How does an antibody grip a surface where opposite charges sit side by side? This site on the bacterial CRISPR-associated endoribonuclease Cas2 is largely helical, with arginines and lysines scattered among acidic residues, a few hydrophobic side chains, and glycines that leave the backbone exposed. A side chain that complements one residue here can easily repel its neighbour.

The target sequence: MNMIVAYDIADPKRIAQVARILKDYGVRVQKSIFEVDAKGGIFADMKERVEKVIAPAEDGVKYFPLCRKCAGTVEIIGQGVYADPDEEYCIF

The starting antibody Fv: VH: QITLKESGPTLVKPTQTLTLTCTFSGFSVEDEPHRDSWIRQPPGKALEWLASIWKDGDKAYNPSLKSRLTVTKDTSKNQVVLTMTNMDPVDTATYYCARLGTDYDYYWGQGTLVTVSS VL: DIQMTQSPSSLSTSVGDRVTITCRASQDIDKYLAWYQQKPGKAPKLLIYDASTLQSGVASRFSGSGSGTDFTFTISSLQPEDVATYFCQQELSMSPTFGQGTKLEIK

Co-folded model of the target and the binder:
């Protein structure tokens, strides 16, 4: 993992589409936050796919690069991975 | 570690449709992030990207060839399939499949030579 | 479409020599360039991505540099096993394109 992607998207259909795209590059860790592996041209590829979906007047996406050292200092309280409602029928 | 193997006809006649199958074997983790691609290389020439399919089923095609290409995925068989219509002698090439996984792990098949000739 | 132009098209040199190959993109591709090695009858092997980042398990004699449109690939001390064709690839778009390759031989 070398990047955090955080988004604030107004339309539920666009939320689902962006989350589906980001699952091709990493894992969801919060409702609107993914940890991704976006090395090299993978980052440009991911951005292009996300940008085709969002409406810039209503939506925001932020990409936070993490250096290897910074990634190793992440502290986790709780599970650290978002339980996808579509893959589980019960969330505690 | 996974391995990839391309299979299909090695000789096709002009105007015929080519169907190639990439079969993944070994340790397979289909629920990890990945992108599978078809790339060809005419003898003595540069590689040419044809099509990709991501884990989520989204697809992309080389714009100059998109009307002739279809890529599909059957996860129950661990297979990715390329169909290319209206083959021509200029399409003679070695066809590769490749998977780009997590941590920039890049796996290529050995390639299969497809000759298009009368 | 982003065109990639390599030079030279072929190169013959001696074991221990420094090898330099260049790649030029038809438009600014930032740092999004990869270098591959392809031996006869084999699939390409990724050596370098992000113009200068060495892929895991690749020997440290391989290096890359550049950004924008002009990129350089270097072998600091040529070894017998480095006989191959070397390709650059732009990684900026979903439609990757490749250089025509440089065939490297040992005298």
């Amino acid at each position: 993992m070398n990047m955090i992607v955080a988004y604030d998207i107004a339309d539920p259909k666009r939320i689902a589409q962006v989350a589906r795209i980001l699952k091709d590059y990493g894992v969801r860790v919060q409702k609107s936050i993914f940890e991704v592996d976006a090395k090299g041209g993978i980052f440009a590829d991911m951005k292009e796919r996300v940008e085709k979906v969002i409406a810039p007047a209503e939506d925001g996406v932020k990409y936070f690069p993490l250096c290897r050292k910074c990634a190793g200092t992440v502290e986790i309280i709780g599970q650290g991975v978002y339980a996808d409602p579509d893959e589980e029928y019960c969330i505690f | 570690q996974i391995t990839l193997k391309e299979s299909g006809p090695t000789l096709v006649k002009p105007t015929q449709t080519l169907t190639l199958t990439c079969t993944f074997s070994g340790f397979s983790v289909e629920d990890e992030p990945h992108r599978d691609s078809w790339i060809r290389q005419p003898p003595g020439k540069a590689l040419e990207w044809l099509a990709s399919i991501w884990k989520d089923g989204d697809k992309a095609y080389n714009p100059s060839l998109k009307s002739r290409l279809t890529v599909t995925k059957d996860t129950s068989k661990n297979q990715v399939v390329l169909t290319m219509t209206n083959m021509d002698p200029v399409d003679t090439a070695t066809y590769y499949c490749a998977r780009l996984g997590t941590d920039y792990d890049y796996y290529w098949g050995q390639g299969t030579l497809v000759t298009v000739s009368s | 479409d982003i065109q990639m132009t390599q030079s030279p098209s072929s190169l013959s040199t001696s074991v221990g020599d420094r090898v330099t190959i260049t790649c030029r993109a038809s438009q600014d591709i930032d740092k999004y360039l990869a270098w591959y090695q392809q031996k006869p009858g084999k699939a390409p092997k990724l050596l370098i991505y992000d113009a200068s980042t060495l892929q895991s398990g690749v020997a440290s004699r391989f290096s890359g540099s550049g950004s924008g449109t002009d990129f350089t690939f270097t072998i600091s001390s040529l070894q017998p096993e480095d006989v191959a064709t070397y390709f650059c690839q732009q990684e900026l778009s979903m439609s990757p394109t490749f250089g025509q390759g440089t065939k490297l031989e040992i005298k």

All structures and effects described here were predicted, and none came from measurement. Residues are numbered sequentially along each chain rather than by an antibody scheme, and the antibody's are marked heavy or light.

The first mutant, heavy K55S/T102P with light M94S, was predicted to bind much more weakly than the start. Light Met94 in CDR-L3 had rested against target Glu48 and Arg49, while heavy Lys55 and Thr102 only grazed Cas2. Losing methionine's reach may have mattered, as may a proline constraining CDR-H3, but the mutant had no reliable pose to inspect.

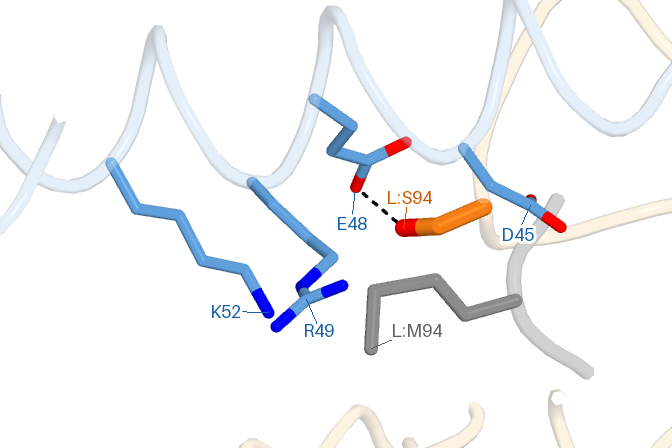
Light M94S near target Glu48 and Arg49, with the old side chain in gray, the new one in orange and target residues in blue. These views use one predicted model apiece and draw its polar contacts as dashes; the description keeps to bonds found in a majority of the models.

Heavy D103W made the modelled interface deteriorate. This CDR-H3 aspartate had formed a backbone hydrogen bond with target Asp37, despite their like charges. Tryptophan removed the repulsion but was perhaps too bulky, although its placement remained uncertain.

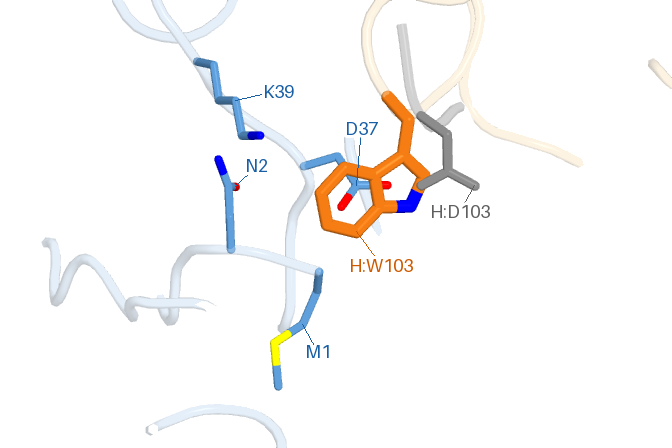
Heavy D103W beside target Asp37 and Lys39.

Heavy D56I/L100Q with light D50N was predicted to be severely damaging. Heavy Asp56 had formed salt bridges with target Arg20 and Arg49, heavy Leu100 had met target Ile42, and light Asp50 had hydrogen-bonded to the backbone of target Gly40. With charge and hydrophobic packing altered together, and no dependable pose, the blame could not be divided.

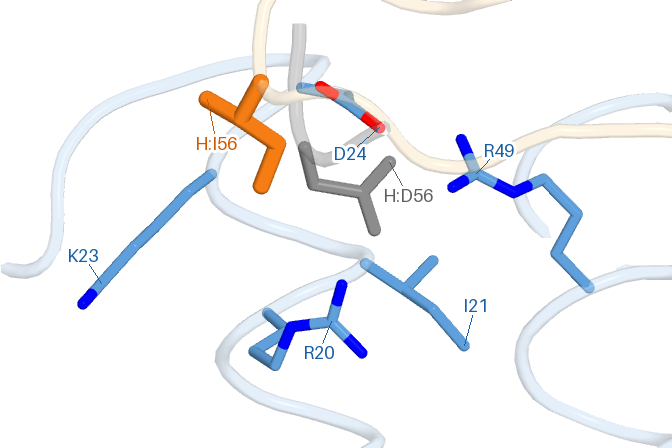
Heavy D56I among target Arg20, Asp24 and Arg49.

Predicted binding was also far weaker for heavy R35G with light Y32W/Y49F. Glycine could not replace the salt bridge from heavy Arg35 to target Asp45. Both light-chain positions stayed aromatic, but the model left open whether they still reached their target partners: Gly40 and Ala44 for light Tyr32, and Lys39 for light Tyr49.

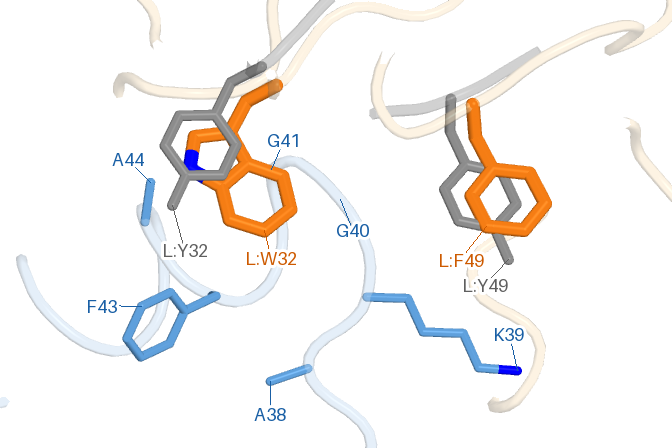
Light Y32W/Y49F laid onto the earlier pose, near target Lys39, Gly40 and Ala44.

With heavy K55R/T102V/Y104G, the modelled interface deteriorated sharply. The first two positions had been peripheral, whereas heavy Tyr104 had lain against target Lys39 and Ile42. An aromatic ring suits both a lysine's hydrocarbon stem and an isoleucine, so its removal was the likeliest reason that no convincing complex emerged.

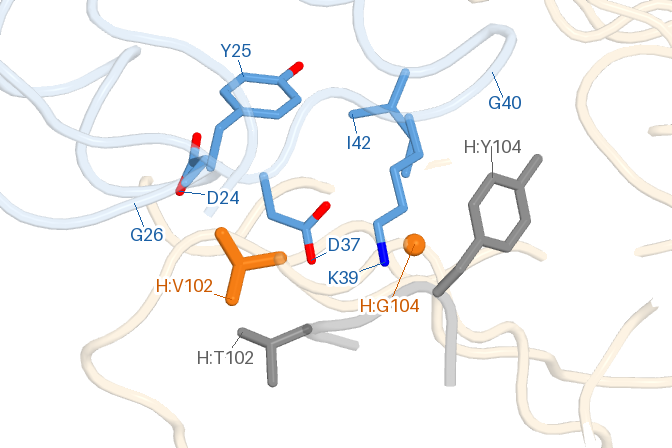
Heavy T102V/Y104G laid onto the earlier pose, with target Asp37, Lys39 and Ile42.

Heavy D103N was predicted to be tolerated, with no real gain, and was not kept. Asparagine preserved the backbone hydrogen bond to target Asp37 without the like charge, and light Met94 picked up contact with target Asp45. The repulsion apparently cost little, which suggested that tryptophan's earlier problem was size or shape.

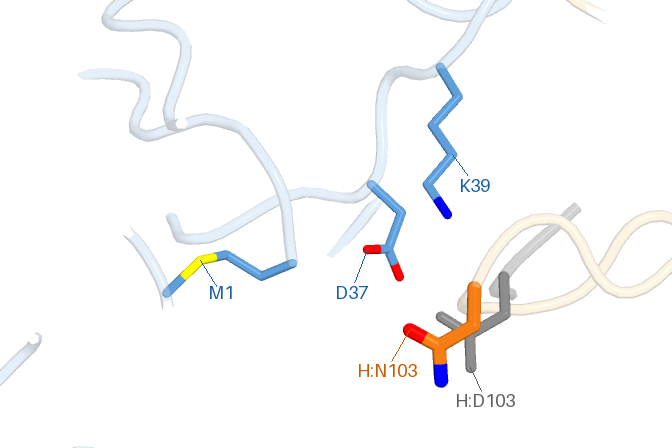
Heavy D103N next to target Asp37 and Lys39.

Light E91S, in CDR-L3, was predicted to be highly damaging on its own. The glutamate had touched target Gly41 and hydrogen-bonded to its backbone. Serine was probably too short to span that gap, though the mutant could not be placed with confidence.

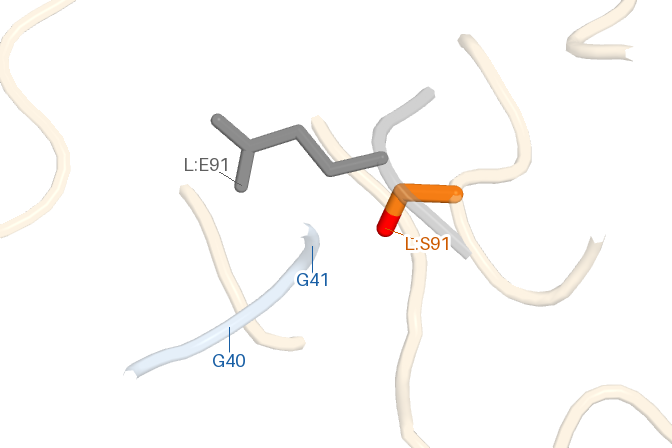
Light E91S by target Gly40 and Gly41.

Combining heavy D58S with light D50L/E91K gave a mutant expected to bind far more weakly. Heavy Asp58 had paired with target Arg49, and the light-chain acids had bonded to the backbone of target Gly40 and Gly41. No trustworthy pose resulted, plausibly because serine lacks the charge and neither a leucine nor a lysine side chain can accept those bonds.

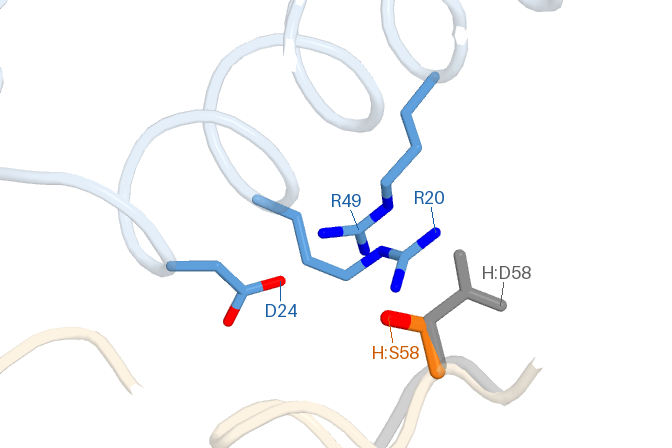
Heavy D58S laid onto the earlier pose, near target Arg20, Asp24 and Arg49.

Heavy W54F, in CDR-H2, was predicted to bind much more tightly and became the best design so far. Tryptophan had contacted target Asp24 and Arg49 and hydrogen-bonded to target Tyr25. Phenylalanine gave up that bond and sat against target Asp45 and Arg49.

The smaller ring may have let its surroundings settle differently. Heavy Arg35 gained packing against target Asp45, heavy Lys55 against target Asp24, and light Glu91 against target Gly40, while heavy Pro33 lost its hold on target Asp24 through Gly26.

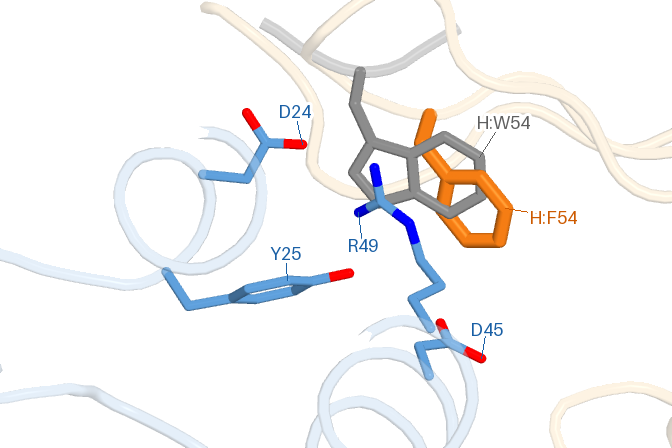
Heavy W54F amid target Asp24, Tyr25, Asp45 and Arg49.

On that background, heavy F54W/D56M with light S93R improved the modelled interface further, and this became the best design so far. Heavy Met56 gave up aspartate's salt bridges but lay along target Arg20, Lys23 and Asp24, with backbone hydrogen bonds to target Arg20 and Asp24. A flexible, neutral side chain could plausibly cover the stems of these charged residues without repelling the acid among them.

The restored heavy Trp54 hydrogen-bonded to target Tyr25 and now Asp45 too, and heavy Pro33 returned to target Asp24 and Tyr25. Light Arg93 merely brushed target Glu48. The contacts pointed toward CDR-H2, but no mutant isolated the source of the gain.

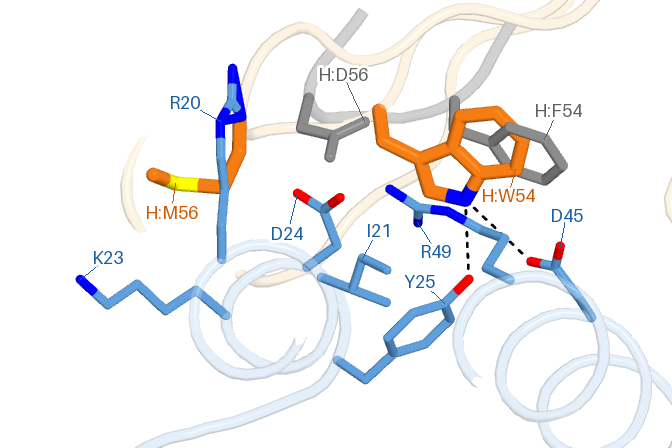
Heavy F54W/D56M with target Arg20, Lys23, Asp24, Tyr25 and Asp45.

Heavy P33I, made in this new best design, was predicted to be very damaging. The CDR-H1 proline had nestled against target Asp24 and Tyr25, whereas isoleucine hardly reached the aspartate. Heavy His34 gained contact with target Tyr25 and Ile42, but heavy Tyr104 lost a hydrogen bond to the backbone of target Gly41, suggesting a disturbance beyond one loop.

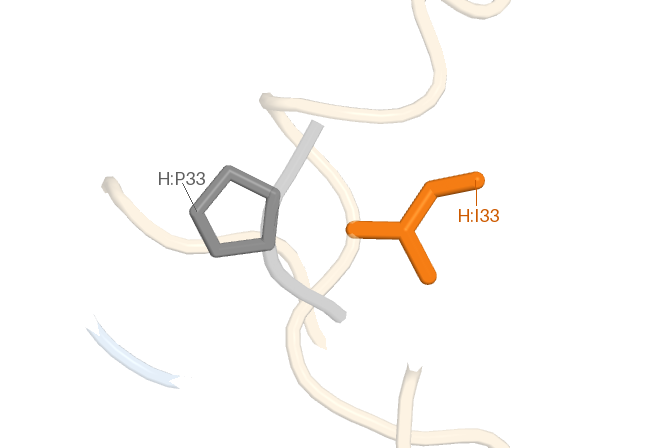
Heavy P33I, with the old binder laid onto the new pose.

Heavy K55S left predicted binding essentially unchanged and was not carried forward. Serine retained the backbone hydrogen bond to target Asp24 and added one from its side chain. Target Asp37, meanwhile, traded its bond with heavy Asp103 for packing against heavy Thr102, so gains and losses may have cancelled.

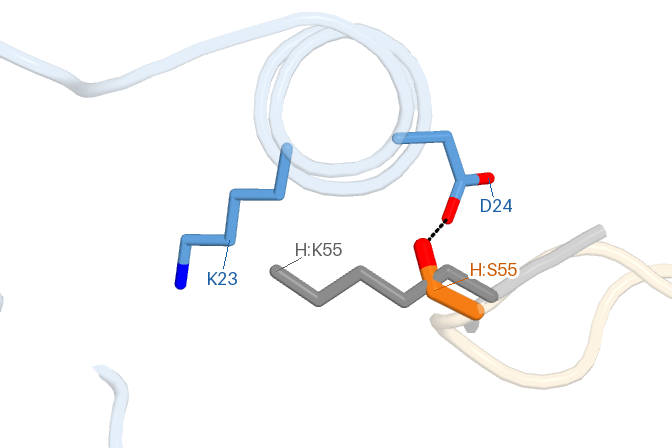
Heavy K55S beside target Lys23 and Asp24.

The modelled interface deteriorated greatly with heavy P33Y. Like isoleucine, tyrosine only skimmed target Asp24 and lost the packing on target Tyr25. Proline's compact ring, or the shape it imposed on the loop, seemed more useful than a larger surface.

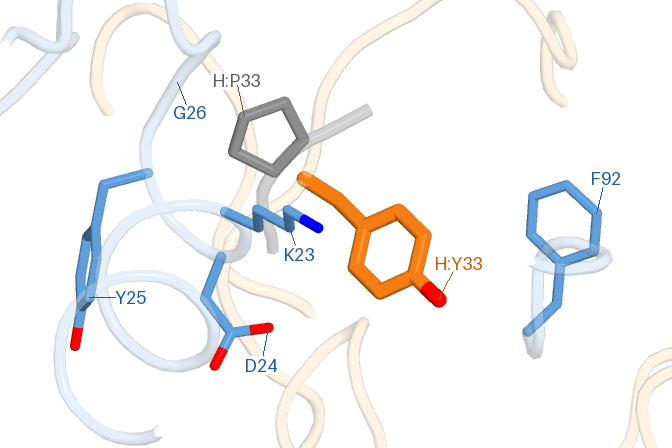
Heavy P33Y near target Asp24, Tyr25 and Gly26.

Heavy P33G/Y104E with light Y32W was predicted to bind far more weakly, and in a different pose. Heavy Gly33 scarcely met the target, and heavy Glu104 paired with target Arg20 instead of covering Lys39 and Ile42. Light Trp32 lay on target Gln17, Ile21 and Val53 rather than Gly40 and Ala44. These new contacts evidently did not compensate for the old arrangement.

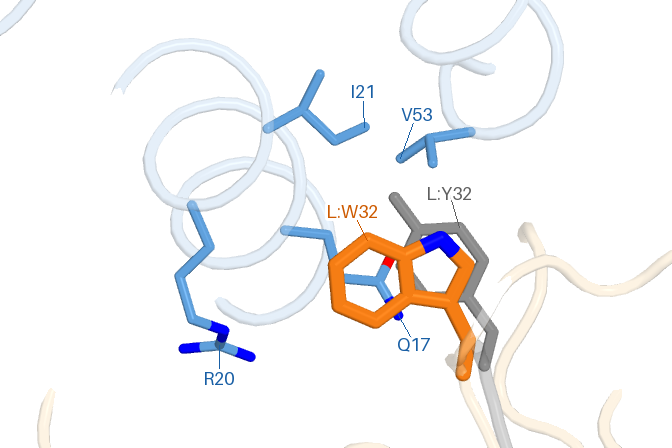
Light Y32W near target Gln17, Ile21 and Val53, with the old binder laid onto the new pose.

Heavy W54D/G57D/D103K was predicted to be strongly damaging, leaving no credible pose. It removed the tryptophan's packing and hydrogen bonds and added acids to a loop facing target Asp24 and Asp45. It also reversed the charge of heavy Asp103, which by then formed a salt bridge with target Lys39. Any of these could have contributed.

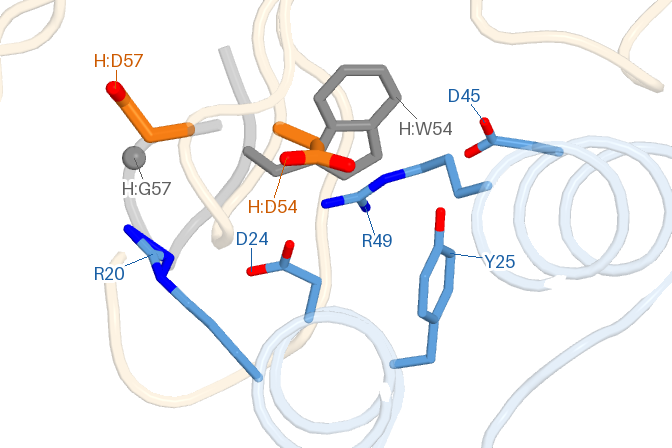
Heavy W54D/G57D laid onto the earlier pose, with target Arg20, Asp24, Tyr25 and Asp45.

For heavy M56D/T102P with light M94S, computed binding was much weaker and the pose uncertain. Both methionines were lost, the heavy one from target Arg20, Lys23 and Asp24 and the light one from target Glu48 and Arg49. Heavy T102P and light M94S had also appeared in the first mutant, casting suspicion on that pair without separating them.

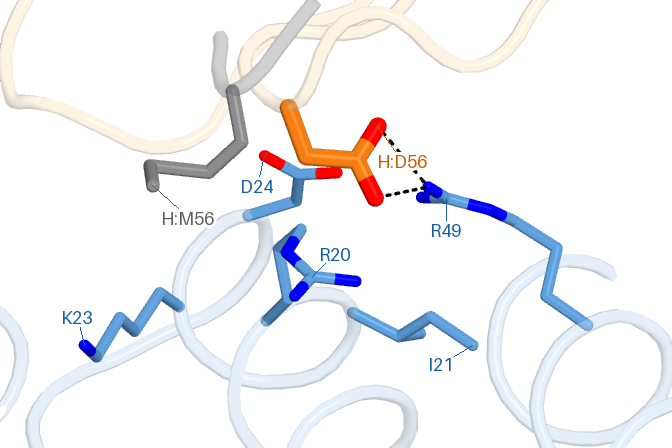
Heavy M56D beside target Arg20, Lys23 and Asp24.

The best design overall differed from the start only by heavy D56M and light S93R. It was predicted to bind much more tightly than the start, with a confidently modelled interface.

Its sequence: VH: QITLKESGPTLVKPTQTLTLTCTFSGFSVEDEPHRDSWIRQPPGKALEWLASIWKMGDKAYNPSLKSRLTVTKDTSKNQVVLTMTNMDPVDTATYYCARLGTDYDYYWGQGTLVTVSS VL: DIQMTQSPSSLSTSVGDRVTITCRASQDIDKYLAWYQQKPGKAPKLLIYDASTLQSGVASRFSGSGSGTDFTFTISSLQPEDVATYFCQQELRMSPTFGQGTKLEIK

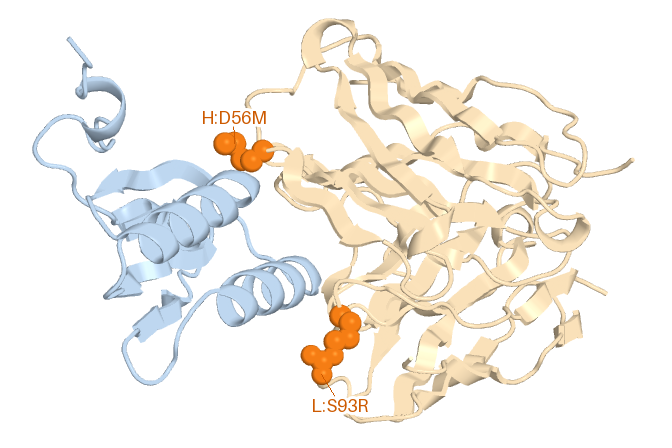
The final complex, with Cas2 in pale blue, the antibody in pale orange, and the heavy D56M and light S93R side chains as orange spheres.

For this face of Cas2, the predictions favor close packing around target Arg20 through Tyr25, with proline at heavy 33, an aromatic ring at heavy 54 and probably a long, neutral side chain at heavy 56. Phenylalanine was preferred at heavy 54 alongside heavy Asp56 but was never tried with the methionine. They also favor glutamate over serine at light 91, facing target Gly41.

Less directly, since these positions changed only in groups, they support heavy Arg35 opposite target Asp45 and heavy Asp58 opposite target Arg20 and Arg49. The same holds for the packing of heavy Leu100 and Tyr104 on target Ile42, light Tyr32 and Asp50 on target Gly40, and light Met94 on target Glu48 and Arg49. There is room for serine at heavy 55 or asparagine at heavy 103. The changes to avoid, as modelled, are replacing heavy Pro33, putting a bulky ring at heavy 103, and trading the main packing side chains for small or acidic ones.